Designing a nanobody against a bacterial PIN domain

The target is a bacterial PIN domain-containing protein, from a family best known for cutting RNA. The site is a largely hydrophobic surface formed by helices and their adjoining loops.

Target sequence: MILDAGFLISVDRGDEAARSFLEAAKRAGRALHTTHPVVAQVWRNGARQARLARLLSSAVTTHALDNGVAVGLILEASGTNDVVAAHLVITALRLGHDVLTGDVSDIGHLAKVVGPTAPTVHAWP

Starting nanobody sequence: QVQLQESGGGLVQPGSSLRLSCAASGFNIILYDMHWVRQAPGKGPEWVSSIKYDGSEKNYATSVKGRFSISRDNPSKTLYLQMNSLRPEDSAVYYCAAENALREYPGRDDYDYRGQGTQVTVSS

In silico complex, binder last:
């Protein structure tokens, strides 16, 4: 499961739904992933973000943006310019994982450009 | 629905040229490595050529090097195979195929998508 900023913000605030999701994922042995650009959208001050810091250090694999060509190609084909969203979709395609997102419209649009081998997009909350 | 549709096949004489096209619908080929594969009657499938998703690399089977040229046009979602100096041994059904260029895990099949094919027959 690839996690976006909306989910990470929910964890940072201590939302019950996010904690329940994380407990269910742990019981199921589900791998959790995010991207460094997504982390950059939500990280401000580690001293005030203890829940997010704990999540990122222990439960989630964070992936670098290291294929700018692929990101550029999906942005051109989709007619959009959100590098973070495009990188999230590229990461999901690379790993073969679904996406959990607070922005189903934008992520869904990018996923449609890639076609049916694109990730399944799930709404958060 | 996802579809790859080949066209441009036919019956030609040895030494002739043909240009095959493969049009994608229901997806964009921008993140796929594209392939041409052919199958003659009574034989297994034979890989012919490939082109990387970003156009950086083209590869050919030794049997077609110097005679065939692969290309792609991402805006039109189309893959091409220019076939020159055709020989009777080139007679086959030609398929285009798409493979996720970014995958870091084993795929279930050799290709993610494959067309229905176009017949090429080279005879006097």
């Amino acid at each position: 499961m690839i996690l976006d900023a909306g989910f990470l913000i929910s964890v940072d605030r201590g939302d019950e739904a996010a904690r329940s999701f994380l407990e269910a994922a742990k019981r199921a042995g589900r791998a959790l992933h995010t991207t460094h650009p997504v982390v950059a959208q939500v990280w401000r001050n580690g001293a005030r973000q203890a829940r997010l810091a704990r999540l990122l250090s222990s439960a989630v694999t964070t992936h670098a943006l290291d294929n700018g060509v692929a990101v550029g190609l999906i942005l051109e084909a989709s007619g959009t310019n959100d590098v973070v969203a495009a990188h999230l979709v590229i990461t999901a395609l690379r790993l073969g994982h679904d996406v959990l997102t607070g922005d189903v419209s934008d992520i869904g649009h990018l996923a449609k450009v890639v076609g049916p081998t694109a990730p399944t997009v799930h709404a958060w909350p | 629905q996802v579809q790859l549709q080949e066209s441009g096949g036919g019956l030609v004489q040895p030494g002739s040229s043909l240009r095959l096209s493969c049009a994608a619908s229901g997806f964009n080929i921008i993140l796929y490595d594209m392939h041409w594969v052919r199958q003659a009657p009574g034989k297994g499938p034979e890989w012919v050529s490939s082109i990387k998703y970003d156009g950086s690399e083209k590869n050919y089977a030794t049997s077609v090097k110097g005679r065939f040229s692969i290309s792609r046009d991402n805006p039109s979602k189309t893959l091409y195979l220019q076939m020159n100096s055709l020989r009777p041994e080139d007679s086959a059904v030609y398929y285009c195929a798409a493979e996720n260029a970014l995958r870091e895990y084993p795929g279930r099949d050799d290709y993610d998508y494959r067309g229905q094919g176009t017949q090429v027959t080279v005879s006097s």

The site covers target residues from Asn67 to Ala77, Ile90 to Gly96 and Lys112 to Thr117. The binder meets it mainly through its three variable loops, CDR1, CDR2 and CDR3. Numbering runs sequentially along each chain, not by an antibody scheme.

Nothing here is measured: all structures and effects on binding are computed. Each design makes substitutions in the best binder so far, called the baseline, and is compared with it.

1. Is the binder weaker or stronger with N28F and Y105F? Prediction: weaker. In the baseline, binder Asn28 in CDR1 forms a backbone hydrogen bond with target Val113, while Tyr105 in CDR3 lies against target Arg94, Leu95 and Gly96. The variant cannot be placed reliably on the target, so its contacts are unknown, and neither substitution can be blamed alone.

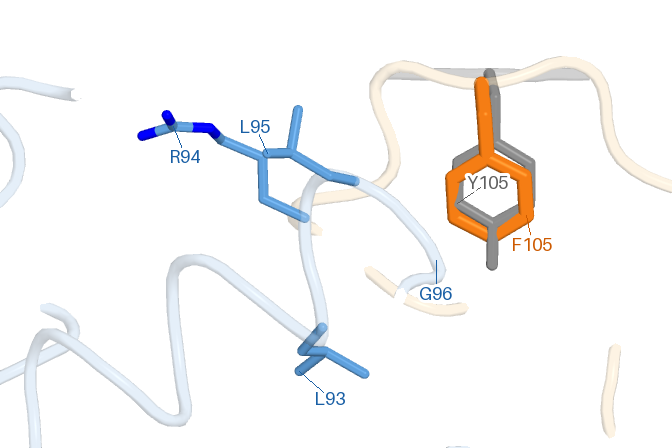
Y105F beside target Leu93, Arg94, Leu95 and Gly96, with the old side chain gray, the new one orange and target residues blue. Here and below, any dashes link polar atoms that lie close in one sampled model; the text counts only contacts that most of the models share.

2. Does the nanobody bind better with I30V? Prediction: yes, better. Ile30 in CDR1 touches target Leu73, Ile74 and Ala77. Valine, one carbon smaller, keeps Leu73 and Ala77, while binder Leu31 picks up target Ile74 and binder Asn28 reaches target Ala77. The trim may let the loop settle more comfortably against this helix. I30V joins the baseline.

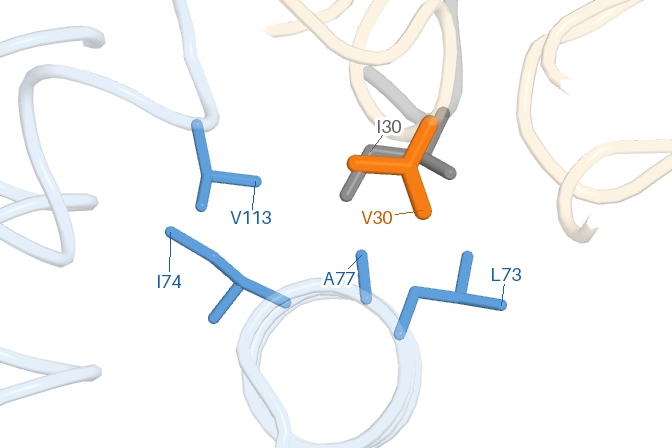
I30V with target Leu73, Ile74, Ala77 and Val113.

3. Will Y53W let the binder engage the target more strongly? Prediction: no, less strongly. Tyr53 in CDR2 rests on target Ala70 and Leu73 and hydrogen-bonds to Asn67. Tryptophan keeps the packing and adds target Val69, but loses the hydrogen bond, and binder Leu102 slips off target Arg94. The extra hydrophobic surface apparently does not repay those losses.

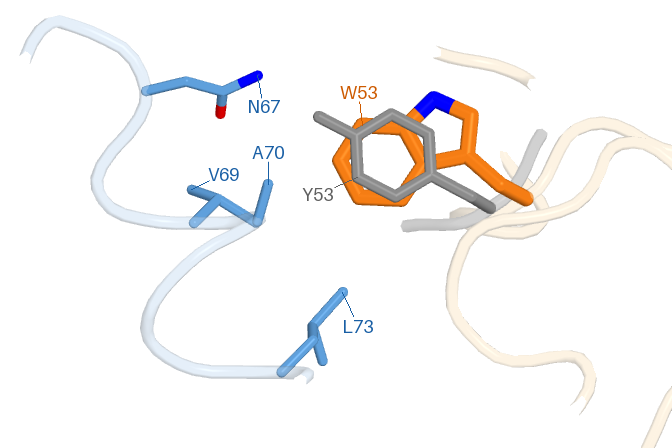
Y53W with target Asn67, Val69, Ala70 and Leu73.

4. What do R103E and Y113H do to affinity? Prediction: affinity falls sharply. In the baseline's CDR3, Arg103 only grazes target Arg94 and Thr117, and Tyr113 leans on target Pro116. The variant has no dependable modelled complex. Either the charge reversal or the smaller, more polar ring could be responsible, and this design cannot separate them.

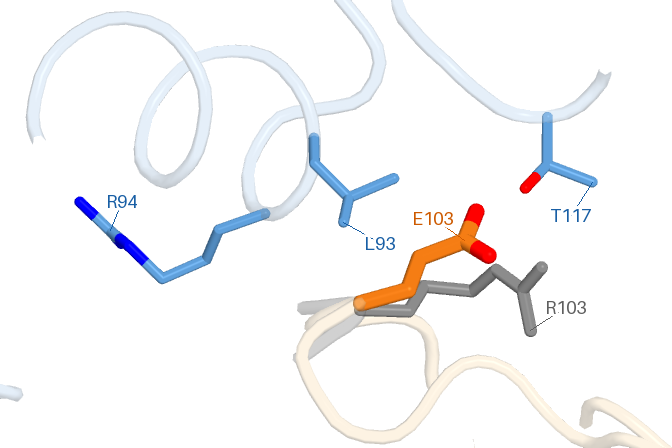
R103E with target Leu93, Arg94 and Thr117.

5. Is binding weaker or stronger with N28I? Prediction: much weaker. Binder Asn28 touches target Ala77 and bonds through its backbone to target Val113. With isoleucine, no convincing bound arrangement emerges. A hydrophobic side chain that branches next to the backbone may disturb the loop shape that this bond needs.

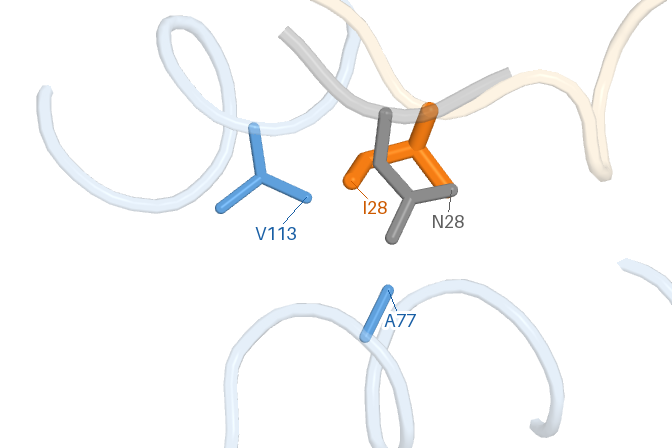
N28I with target Ala77 and Val113.

6. Does the nanobody bind better with L31F? Prediction: no, far worse. Leu31 in CDR1 sits among target Ala70, Ile74 and Leu93, bridging two helices. Phenylalanine is also hydrophobic, but its larger, rigid ring may not fit there. The variant's position is too uncertain to show whether it clashes.

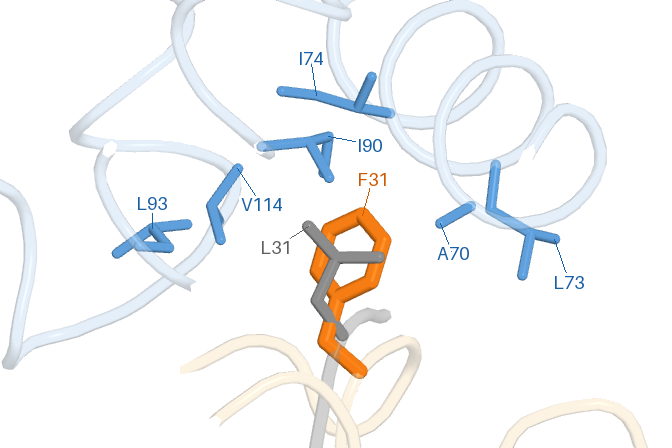
L31F with target Ala70, Leu73, Ile74, Ile90, Leu93 and Val114.

7. Will Y32I strengthen the binder's hold? Prediction: no, it holds less strongly. Tyr32 in CDR1 lies against target Val114, Pro116 and Thr117, hydrogen-bonding to the backbones of Val114 and Thr117 and to the Thr117 side chain. Isoleucine loses those bonds and merely brushes Val114 and Pro116. Binder Asn28 and Leu31 gain contacts with target Val113 and Val114, respectively, which seem insufficient to compensate.

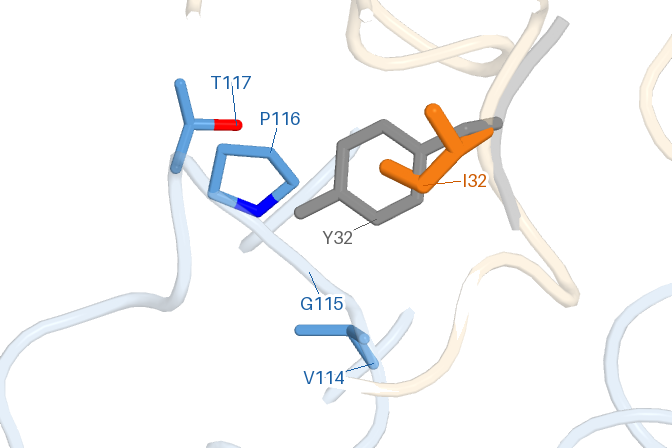
Y32I with target Val114, Gly115, Pro116 and Thr117.

8. How does Y32V affect affinity? Prediction: affinity decreases. Valine keeps none of binder Tyr32's contacts, and binder Phe27 loses its packing against target Val114 and Gly115. Binder Tyr113 does gain packing and a hydrogen bond at target Thr117. Like isoleucine, valine is probably too short to fill the ring's place.

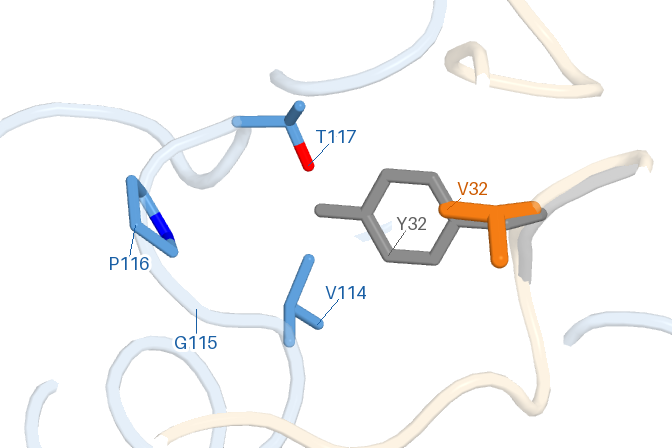
Y32V with target Val114, Gly115, Pro116 and Thr117.

9. Is the binder weaker or stronger with Y32F? Prediction: neither. Phenylalanine gives up tyrosine's hydrogen bonds but still presses against target Val114. Binder Phe27 and Asp112 lose some packing, while binder Tyr113 takes over bonding to the backbones of target Val114 and Thr117. Set beside isoleucine and valine, this suggests that the ring matters more than the hydroxyl, at least when another residue can supply the bonds. The baseline keeps Tyr32.

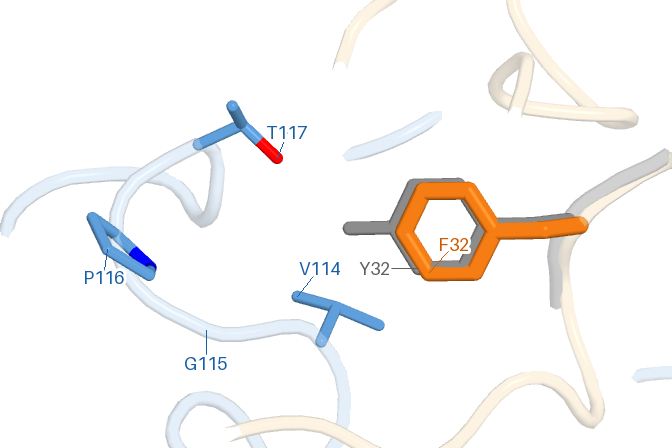
Y32F with target Val114, Gly115, Pro116 and Thr117.

10. Does L102V make the nanobody bind better? Prediction: no, much worse. Leu102 in CDR3 spans target Ala70, Ile90 and Arg94, whereas valine reaches only Leu93. Contacts shift in CDR1 too, with binder Phe27 leaving target Val114 and Gly115. Leucine's extra length seems necessary to reach both helices.

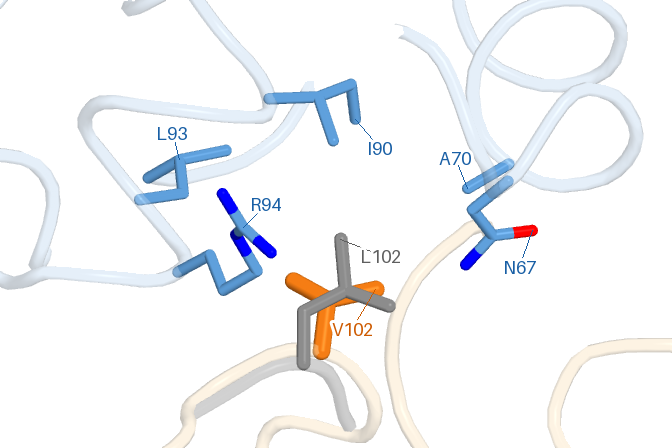
L102V with target Asn67, Ala70, Ile90, Leu93 and Arg94.

11. Will N28S let the binder engage more strongly? Prediction: yes, more strongly. Serine preserves the backbone hydrogen bond to target Val113 and drops the contact with target Ala77, so contacts alone do not explain the gain. Given the setbacks with isoleucine and, less conclusively, phenylalanine, a small polar residue may best suit the loop here. N28S is carried forward alongside I30V.

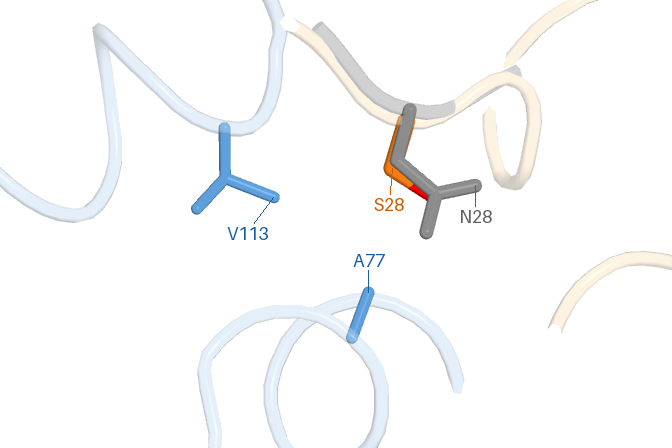
N28S with target Ala77 and Val113.

12. What is the effect of Y113F on affinity? Prediction: no discernible change. Binder Tyr113 rests on target Pro116, and phenylalanine does the same. Aromatic rings pack well against proline, and the hydroxyl appears to add little in this baseline. The substitution is not kept.

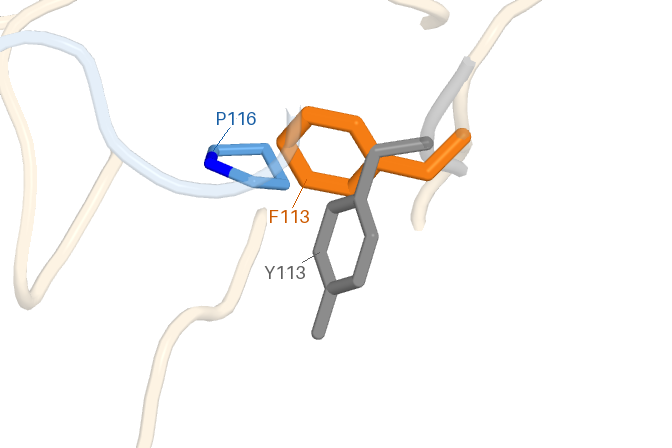
Y113F with target Pro116.

13. Is binding weaker or stronger with Y105G? Prediction: far weaker. Binder Tyr105 covers target Arg94, Leu95 and Gly96, but glycine makes no lasting contact. Binder Asn100 also loses its hydrogen bond to target Leu93, and binder Phe27 and Tyr32 stop packing against target Val114. Removing the ring and loosening the loop may unsettle the wider interface.

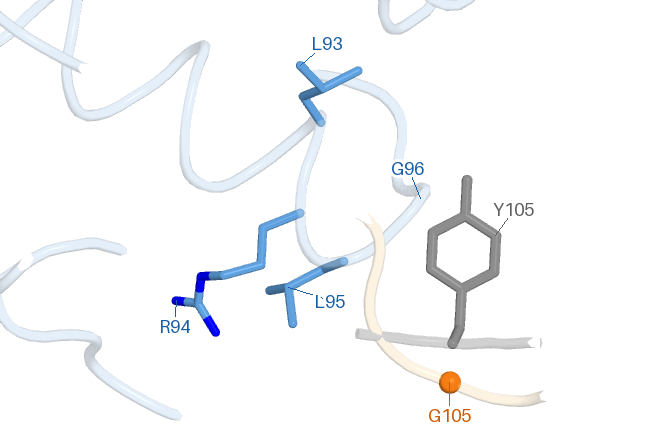
Y105G with target Leu93, Arg94, Leu95 and Gly96.

14. Does the nanobody bind better with Y32F and Y105G together? Prediction: no, far worse. The pair removes the hydroxyl that bonds to target Val114 and Thr117 and the ring that covers target Arg94 to Gly96. No trustworthy bound structure results. Y105G is very damaging alone, making it the likelier cause, though Y32F may add to the loss.

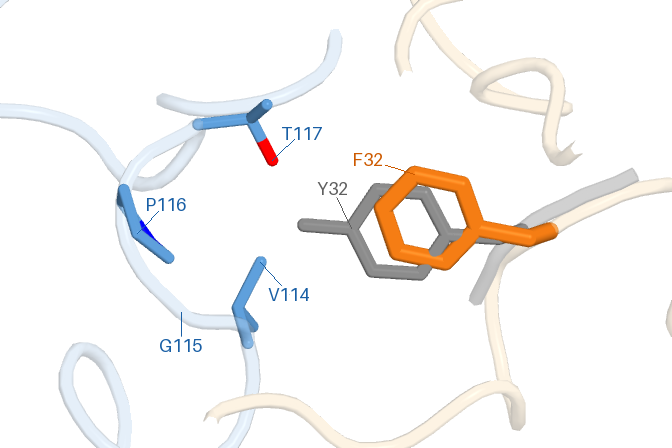
Y32F with target Val114, Gly115, Pro116 and Thr117.

15. Will N100Q and G107P let the binder engage more strongly? Prediction: yes, more strongly. In CDR3, Gln100 keeps asparagine's hydrogen bond to the target Leu93 backbone and its packing against Leu93 and Thr117. Binder position 107 has no stable target contact before or after. Binder Leu102 trades target Arg94 for Leu93, which binder Leu31 releases. Proline may stiffen the loop, or glutamine may fit better, but the contacts do not settle the cause and neither is tested alone. Both are kept.

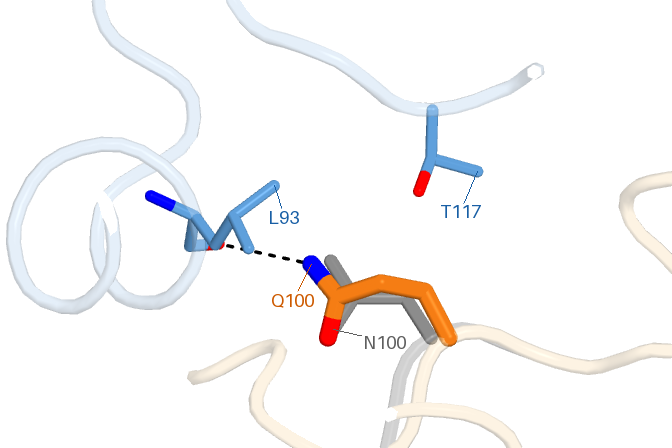
N100Q with target Leu93 and Thr117.

The best design overall carries N28S, I30V, N100Q and G107P. It is predicted to bind far better than the starting nanobody, with a confidently modelled interface.

Final nanobody sequence: QVQLQESGGGLVQPGSSLRLSCAASGFSIVLYDMHWVRQAPGKGPEWVSSIKYDGSEKNYATSVKGRFSISRDNPSKTLYLQMNSLRPEDSAVYYCAAEQALREYPPRDDYDYRGQGTQVTVSS

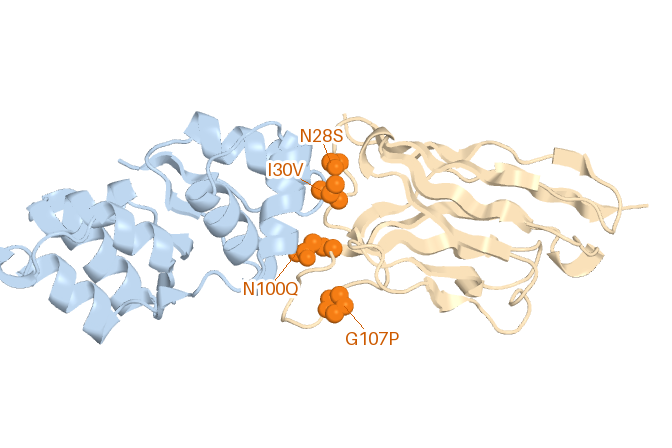
The whole final complex, with the target pale blue, the binder pale orange and side chains that differ from the start as orange spheres.

For this target, the predictions favor closely sized aliphatic side chains against the helices: valine at binder position 30 and leucines at 31 and 102. Together they cover target Ala70, Leu73, Ile74, Ala77, Ile90 and Leu93.

Around that center, they favor aromatic rings. Binder Tyr53 combines packing with a hydrogen bond to target Asn67, and binder Tyr105 covers target Arg94 to Gly96. Binder Phe27, Tyr32 and Tyr113 meet the stretch around target Pro116, where either tyrosine can individually become phenylalanine with little predicted change.

The favored polar contacts run from binder Ser28 and Gln100 to the backbones of target Val113 and Leu93, with the evidence for Gln100 tied to binder Pro107. Binder Glu104 forms a salt bridge with target Arg94, though no design tests its importance.

The predictions argue against a bulky hydrophobic residue at binder position 28, larger side chains at 31 or 53, a shorter one at 102, losing the ring at 32 or 105, and combining R103E with Y113H.